The target here is a bacterial Peptidase M24 domain-containing protein, shown as a sequence that may be only one domain of it. Proteins of the M24 family include the methionine aminopeptidases.

Target sequence: MPTDRSVSVGEPILFDWGVRLNGYCSDISRTLFLGEPDPFFKTVYQVVKDAQFLAIEAIKPGVSTQAVDGVARDYITEKGFGDYFGHGLGHGVGLAVHEKPHLSPHRPMTLEVGMVTTVEPGIYIPKRGGVRLENMVVVKPEGAAALNHYPL

The binder is a minibinder of 74 residues.

Starting design: GVEITIKLESYNPKLTKYTPERILNLADGIKLDEDGNIIYRSKSMEGAEITIELSERRDPEGYPIYVFSATIRI

Backbone model:
């Protein structure tokens, strides 16, 4: 008898989590694996994680949103996955989930102290799966500071 | 009030049908049966409005991606 409990081990599951409280929004993505990760997607996960780290390190007041996107996009491209990163690196969060600033290849603007943005590089392989890691950061005078907005 | 949104995506429909139970149950608030129906709601979730949707979208090459979505309003 076949069973519905047969689960494909190693495939990534993309998980989005959002909270809205008193007009403020949060937006967090994680990628989960049931069981031992597929070695290919383990490599992809590490590329996304490293791209995210490099981009966050580049966030400072006075830096272009386009330049920050370019840090992550260039790294992902160098690792051979550039064709699979098909969205902007991040967006502002305030009273709406998707506000300025936009970390993207287009419409550059200058990051300023107090701005809140997501940093969410992703690599998506059609039919096979995708990886995205998303954190929120706030621009401080000394650079990006992480925000942890987990529900509960 | 608080609004919590949860979204899971996978090319494997079993993962988006059965995995939410593990995620939601680990939050100690809600348990789902194998068909996605709520069979338990903790006291801290009493009176919460919960909307669950199972859907699909297409990737750029036309392959289906299966989606579980939940909105919880407290």
């Amino acid at each position: 008898m076949p069973t519905d409990r047969s689960v494909s081990v190693g495939e990534p599951i993309l998980f989005d989590w959002g909270v809205r409280l008193n007009g403020y929004c949060s937006d967090i993505s994680r990628t989960l694996f049931l069981g031992e990760p597929d070695p290919f997607f383990k490599t992809v996960y590490q590329v996304v994680k490293d791209a995210q780290f490099l981009a966050i390190e580049a966030i400072k007041p006075g830096v272009s949103t386009q330049a920050v996107d370019g840090v992550a996009r260039d790294y992902i491209t160098e690792k051979g996955f550039g064709d699979y990163f098909g969205h902007g690196l991040g967006h502002g969060v305030g009273l709406a989930v998707h506000e300025k600033p936009h970390l993207s290849p287009h419409r550059p603007m200058t990051l300023e102290v107090g701005m809140v943005t997501t940093v969410e590089p992703g690599i998506y392989i059609p039919k096979r799966g995708g990886v995205r890691l998303e954190n929120m950061v706030v621009v401080k005078p000394e650079g990006a500071a992480a925000l942890n907005h987990y529900p509960l | 009030g608080v609004e919590i949104t949860i979204k899971l995506e996978s090319y494997n429909p079993k993962l988006t049908k059965y995995t939410p139970e593990r995620i939601l149950n680990l939050a100690d608030g809600i348990k789902l049966d194998e068909d996605g129906n709520i069979i338990y709601r903790s006291k801290s979730m009493e009176g919460a409005e919960i909307t669950i949707e199972l859907s699909e979208r297409r990737d750029p090459e036309g392959y289906p991606i299966y989606v579980f979505s939940a909105t919880i309003r407290i």

The starting design lays its first strand along a target strand. Glu3, Thr5, Lys7 and Glu9 of the binder form backbone-to-backbone hydrogen bonds with the target's Arg20, Gly18, Asp16 and Leu14. Between them, the binder's Ile6 and Leu8 rest on the target's Phe15, and Leu8 also reaches Ile13. The first helix adds Leu15, against the target's Val7, Ile13 and Leu34, with Thr19 on Ile13 and Ile23 on Phe15. At the other edge, the binder's Tyr11 lies over the target's Pro126 to Gly129, and its side chain hydrogen-bonds to the backbone of Lys127. Asp59 bonds to that same backbone, while Glu61 and Tyr63 touch Pro126 and Lys127.

Structures and outcomes alike are computed, not measured: "better" or "worse" binding means that a structure prediction model scored the variant's interface higher or lower.

## Mutant 1: Glu3Leu with Glu61Leu

This mutant replaced two acidic residues with leucine, one on the first strand and one in a loop. It was predicted to bind worse than the starting design, which stayed the running best. Glu3 had paired through its backbone with the target's Arg20, and Glu61 had touched Pro126; the model could no longer place either contact reliably. Losing negative charge near Arg20 may have contributed, but the two edits cannot be separated.

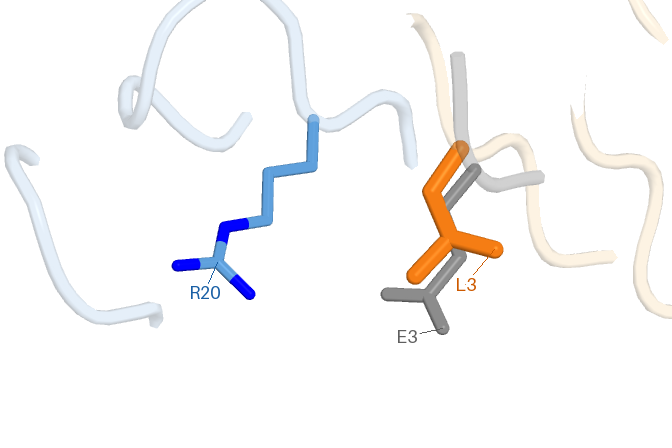
Glu3Leu beside the target's Arg20, with the old side chain in gray, the new one in orange and the target in blue. These views use one predicted model apiece and draw its polar contacts as dashes; some don't hold up in repeat predictions, and the text doesn't count them.

## Mutant 2: Glu3Tyr with Leu15Phe

Here Glu3 became tyrosine, and Leu15 on the first helix became phenylalanine. The pair was predicted to bind worse, and neither edit was kept. Leu15 had sat among the target's Val7, Ile13 and Leu34, and the new pose was too uncertain to show what replaced that packing. Phenylalanine is also nonpolar but bulkier, so a poor fit is possible, as is the loss of charge at position 3.

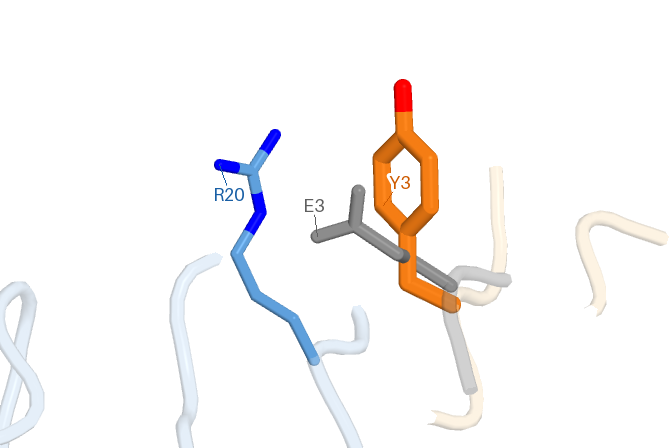
Glu3Tyr beside the target's Arg20.

## Mutant 3: Glu9Gln with Ser10Ala

These neighboring edits, at the end of the first strand, removed a charge and a hydroxyl. Together they were predicted to bind better, and both were carried forward. Gln9 kept the backbone pairing with the target's Leu14 and added a hydrogen bond to Asp16. Ala10 settled against Ile13, where Ser10 had made only slight contact with Pro12, although the binder's Leu15 lost its own packing on Ile13. A likely reason is that neutral glutamine avoids the repulsion glutamate would feel near Asp16. How much each edit gave is not known from this mutant.

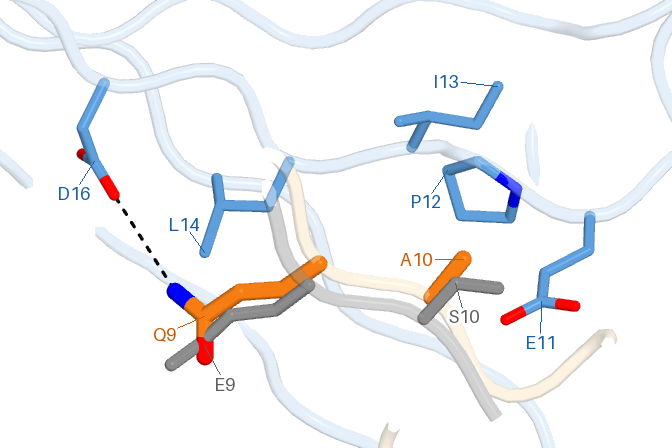
Glu9Gln and Ser10Ala near the target's Glu11, Pro12, Ile13, Leu14 and Asp16.

## Mutant 4: Lys17Phe

A charged residue on the first helix was exchanged for a large aromatic one. The mutant was predicted to bind far worse than the running best, so Lys17 stayed. Lys17 had no steady contact with the target, and the variant's own pose was unreliable. The contacts therefore do not explain the size of the drop.

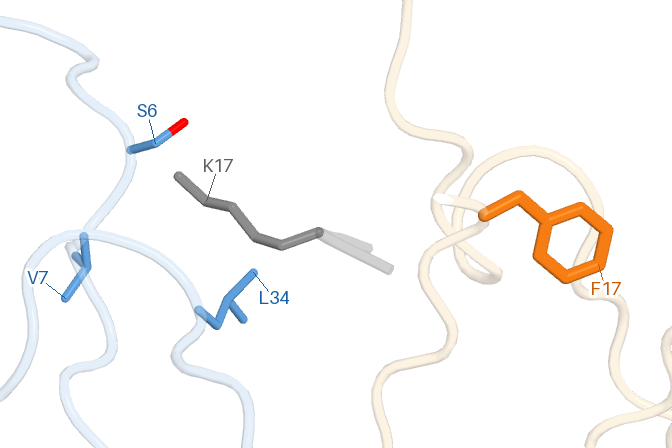
Lys17Phe, laid onto the earlier design's pose, near the target's Ser6, Val7 and Leu34.

## Mutant 5: Tyr11Phe with Asp59Lys

One edit took the hydroxyl from Tyr11; the other turned Asp59 from negative to positive. The result was predicted to bind far worse, and the running best was unchanged. Both original side chains had hydrogen-bonded to the backbone of the target's Lys127. Phenylalanine cannot make such a bond, and a lysine at 59 would bring positive charge toward Lys127. Either change could plausibly have hurt, and this mutant does not say which did.

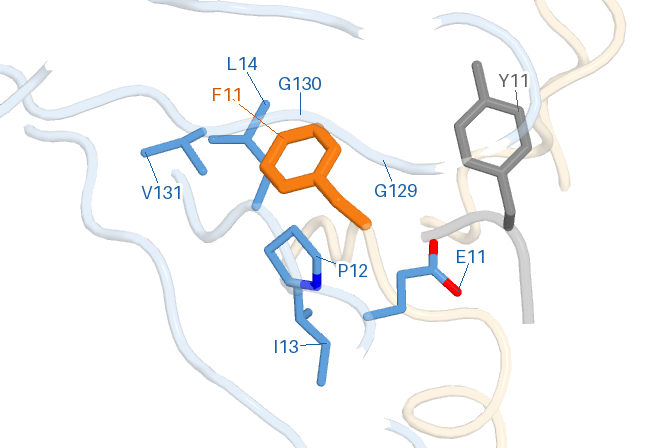
Tyr11Phe, laid onto the earlier design's pose, near the target's Glu11 to Leu14 and Gly129 to Val131.

## Mutant 6: Glu3Met

This time Glu3 was changed alone, to a nonpolar residue of similar length. Binding was predicted to be far worse, and Glu3 was retained. Its recorded contact was the backbone pairing with the target's Arg20, which any residue but proline could in principle make. The side chain therefore seems to matter too, perhaps because its negative charge suits nearby Arg20.

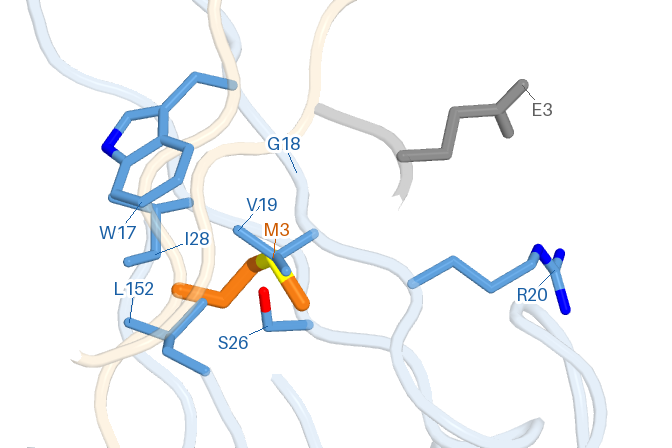
Glu3Met, laid onto the earlier design's pose, near the target's Trp17 to Arg20, Ser26, Ile28 and Leu152.

## Mutant 7: Val2Thr with Glu3Arg

Position 2 became more polar, and position 3 went from negative to positive. The mutant was predicted to bind far worse and was set aside. Val2 had only brushed the target's Val19, Arg20 and Leu21, while Glu3 had paired with Arg20. An arginine facing another arginine would be expected to repel it, though Val2Thr may have added to the loss.

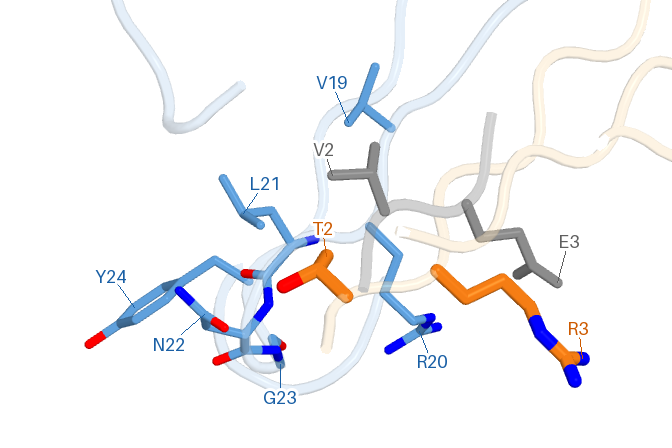
Val2Thr and Glu3Arg, laid onto the earlier design's pose, near the target's Val19 to Tyr24.

## Mutant 8: Ile23Met

On the first helix, branched isoleucine gave way to the longer, more flexible methionine. The prediction was far worse binding, so Ile23 remained. In the running best it touched the target's Phe15 only lightly. Both side chains are nonpolar, so polarity is not the issue; the difference in shape may be, but so light a contact hardly accounts for so large a drop.

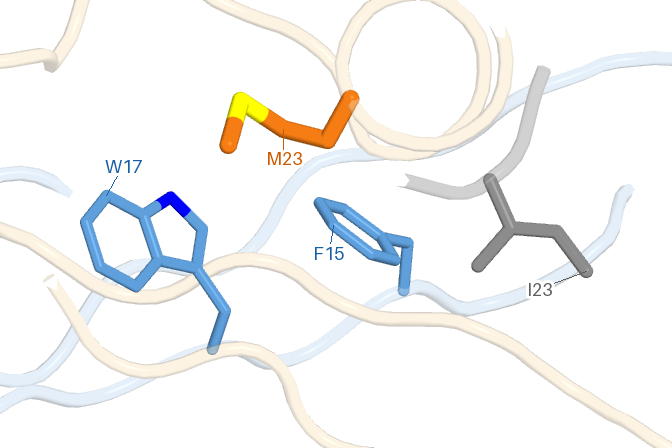
Ile23Met, laid onto the earlier design's pose, near the target's Phe15 and Trp17.

## Mutant 9: Asp28Tyr

At the end of the first helix, a small acidic residue became a large aromatic one with a hydroxyl. This mutant was predicted to bind better, and Tyr28 joined Gln9 and Ala10 in the running best. Asp28 had made no steady contact, whereas Tyr28 hydrogen-bonded to the target's Trp17. Leu15 of the binder also packed against the target's Glu11, Ile13 and Leu34. Tyrosine's greater reach probably lets it use a residue that aspartate could not.

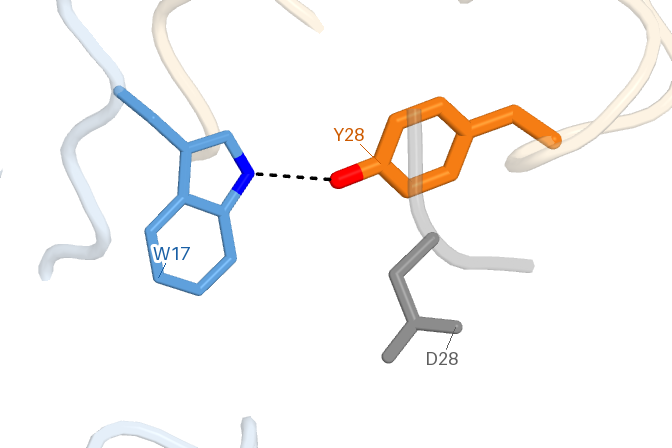
Asp28Tyr near the target's Trp17, with the old binder laid onto the new pose.

## Mutant 10: Ala10Ser

This edit returned position 10 to its original serine while keeping Gln9 and Tyr28. It was predicted to bind worse, so Ala10 stayed. The side chain's own contacts hardly changed: alanine had grazed the target's Glu11 and Pro12, and serine grazed Pro12 alone. Nearby, the binder's Tyr11 lost its backbone hydrogen bond to Glu11 and its packing there, while Asn12 swapped its backbone hydrogen bond to Glu11 for a different one. Nonpolar alanine may simply suit the spot beside Pro12 better.

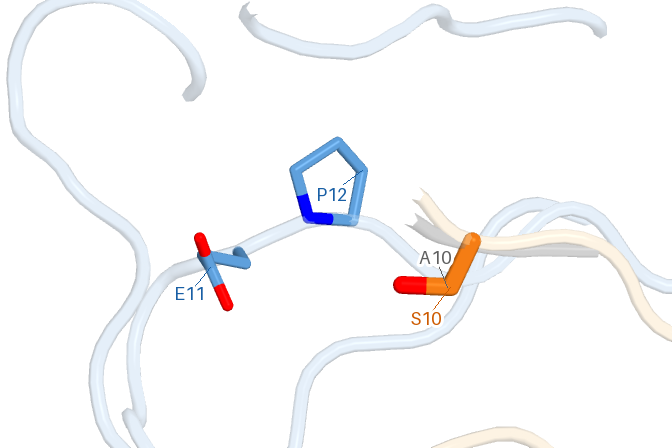
Ala10Ser near the target's Glu11 and Pro12.

## Mutant 11: Val2Ile with Glu21Ser

Val2 gained one carbon on the first strand, and Glu21 on the helix became a small neutral serine. The two together were predicted to bind better, and both entered the running best. Ile2 now packed on the target's Leu21, which valine had only grazed; more nonpolar surface there is the likely benefit. Residue 21 had no steady contact before or after, so its share is unknown.

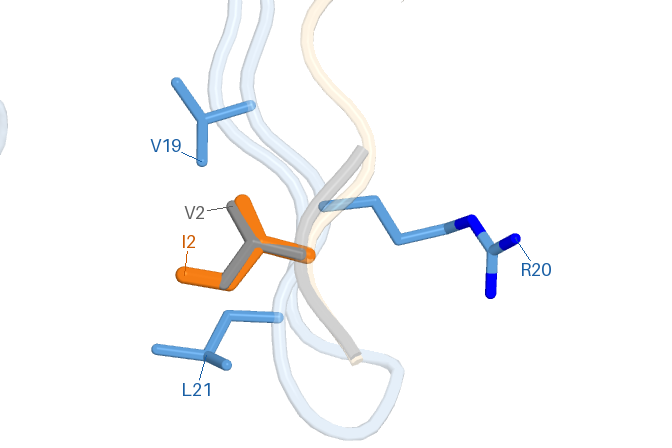
Val2Ile near the target's Val19, Arg20 and Leu21.

## Mutant 12: Arg57Glu

A positive residue on the binder's fourth strand was made negative. The mutant was predicted to bind far worse, and Arg57 was kept. Arg57 had no steady contact with the target, so nothing at the interface explains the result. The charge reversal may have disturbed the binder itself, but that is a guess.

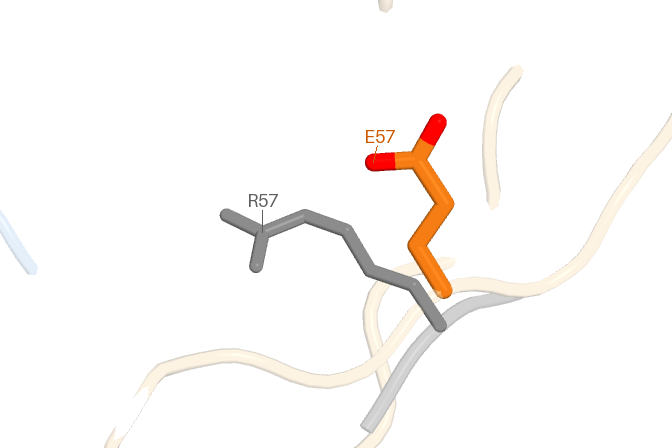
Arg57Glu, laid onto the earlier design's pose, with no target residue close enough to be drawn.

## Mutant 13: Lys14Asp with Ile74Gln

One edit reversed a charge near the start of the helix; the other put a polar residue at the binder's last position. Binding was predicted to be about the same, and neither edit was adopted. Neither position had a steady target contact before or after. Ile2 did gain packing on the target's Val19, and Gln9 on Leu14, yet these additions brought no clear predicted benefit.

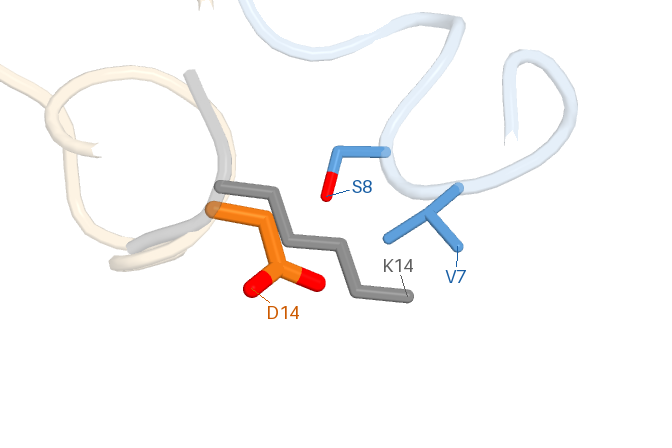
Lys14Asp near the target's Val7 and Ser8.

## Mutant 14: Ile4Met with Thr5Trp

Two adjacent strand residues changed, the second to the largest side chain available. The mutant was predicted to bind worse, leaving the running best as it was. Trp5 kept the backbone pairing with the target's Gly18 and packed on Asp16, Trp17, Gly18 and Asp27, and the binder's Lys14 formed a salt bridge with the target's Asp4. However, Tyr28 lost its hydrogen bond to Trp17. The bulk of tryptophan may have cost more than its contacts returned, though Ile4Met changed as well.

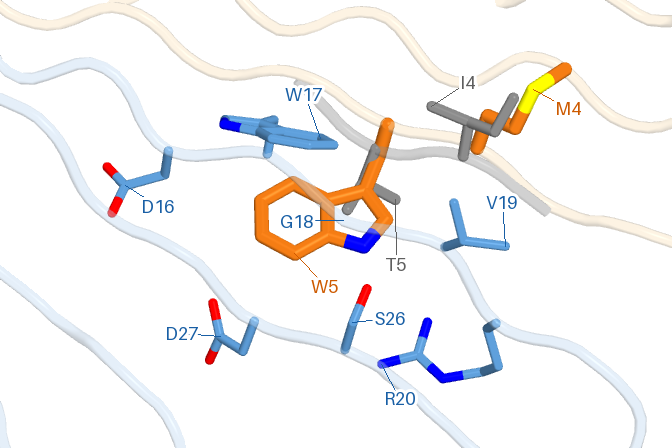
Ile4Met and Thr5Trp near the target's Asp16 to Arg20, Ser26 and Asp27.

## Mutant 15: Asn25Lys with Gly47Asn

These edits added a positive charge on the helix and a side chain to a loop glycine. They were predicted to bind worse and were not kept. Neither residue met the target steadily in either version, and the one listed change was a gain, Gln9 packing on the target's Leu14. The contacts leave the decline unexplained.

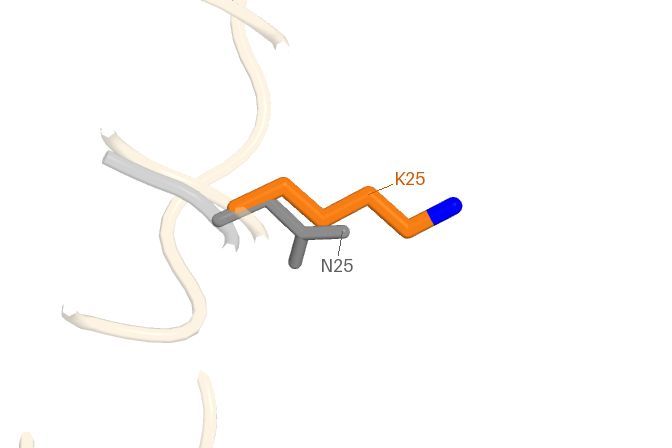
Asn25Lys, with no target residue close enough to be drawn.

## Mutant 16: Tyr28Asp

Here position 28 went back to its original aspartate, with the rest of the running best intact. Binding was predicted to be far worse, so Tyr28 held its place. The hydrogen bond to the target's Trp17 was no longer reliably modelled. Aspartate is shorter and charged, and probably cannot replace what tyrosine does beside that large aromatic residue.

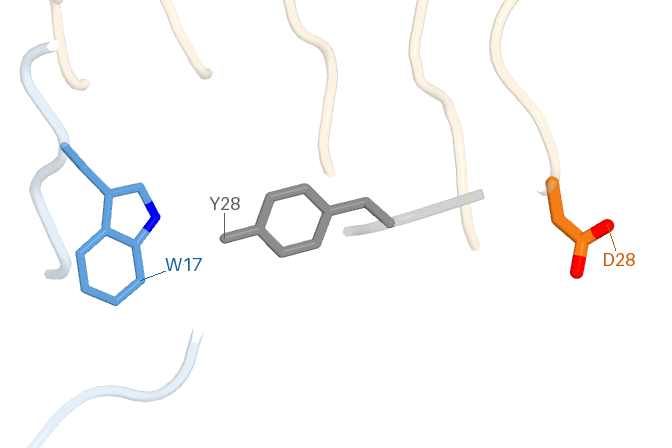
Tyr28Asp, laid onto the earlier design's pose, near the target's Trp17.

## Mutant 17: Tyr11Asp

The loop tyrosine was replaced, alone, by a small acidic residue. The mutant was predicted to bind far worse, and Tyr11 was retained. Tyr11 had covered the target's Glu11 and Pro126 to Gly129, with its side chain bonded to the backbone of Lys127 and its own backbone bonded to Glu11. Aspartate offers no aromatic surface to cover that stretch, and its charge would sit poorly near Glu11.

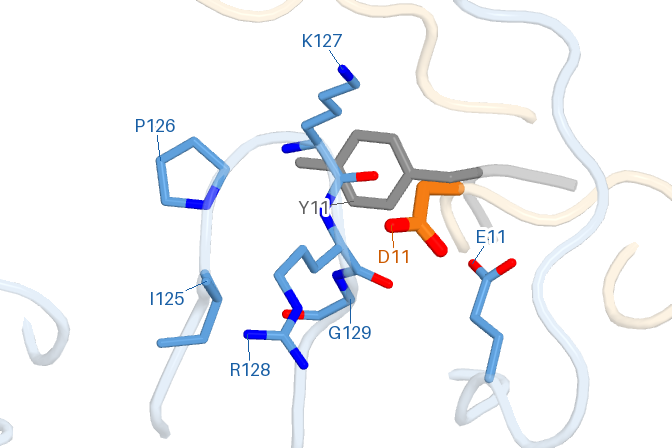
Tyr11Asp, laid onto the earlier design's pose, near the target's Glu11 and Ile125 to Gly129.

## Mutant 18: Ala10Ser

Serine was tried at position 10 again, now with Ile2 and Ser21 also present. This mutant was predicted to bind far worse, a larger drop than the same edit had shown before, and Ala10 stayed. Ser10 grazed the target's Glu11 and Pro12 just as alanine had. The one listed loss was Tyr11's backbone hydrogen bond to Glu11. An added hydroxyl may be unwelcome beside Pro12, but the contacts do not account for so large a fall.

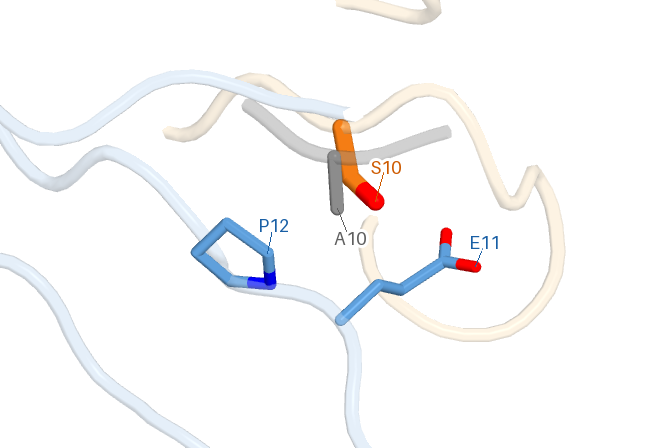
Ala10Ser near the target's Glu11 and Pro12.

## The overall best

The best design was the one reached with Val2Ile and Glu21Ser. It carries five edits to the start: Val2Ile, Glu9Gln, Ser10Ala, Glu21Ser and Asp28Tyr. It was predicted to bind far better than the starting design, with a confidently modelled interface.

Final design: GIEITIKLQAYNPKLTKYTPSRILNLAYGIKLDEDGNIIYRSKSMEGAEITIELSERRDPEGYPIYVFSATIRI

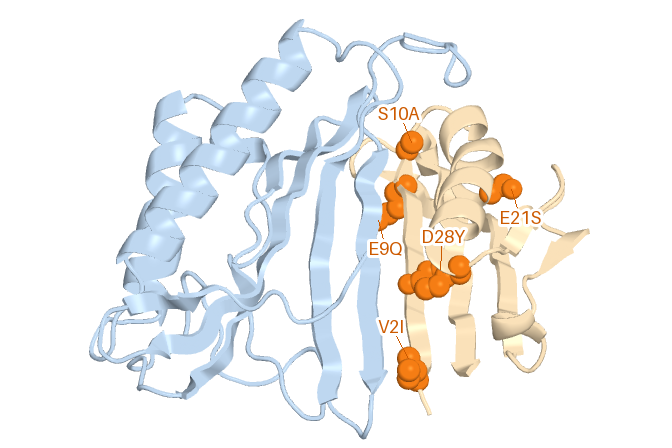
The whole final complex, with the target in pale blue, the binder in pale orange and the side chains that differ from the start as orange spheres.

## What this target wants from a binder

The predictions favor a binder strand paired along the target's Leu14 to Arg20, with nonpolar side chains at positions 6 and 8 meeting Phe15 and Ile13. At position 2, isoleucine is favored for its packing on Leu21, though it was tested only alongside Glu21Ser. Position 3 favors glutamate: leucine, tyrosine, methionine and arginine all did worse, and methionine did so alone. At position 9, near Asp16, neutral glutamine looks preferable to glutamate, but it arrived together with Ala10. Alanine at position 10 has firmer support, since serine was predicted to be worse both times it was restored.

Position 11 favors tyrosine, whose ring covers Pro126 to Gly129 and whose side chain bonds to the backbone of Lys127. Aspartate failed there alone, and phenylalanine failed in company with Asp59Lys. On the helix, the predictions favor leucine at 15, isoleucine at 23 and tyrosine at 28, where it reaches Trp17; the case for Leu15 over phenylalanine is weaker, because Glu3 changed too.

What to avoid, on these predictions, is positive charge facing Arg20, acidic residues at positions 11 and 28, and bulk added to the strand for contact alone, as Thr5Trp with Ile4Met suggests. Residues away from the interface also deserve care: Lys17Phe and Arg57Glu were both predicted to be very costly, for reasons the contacts do not show.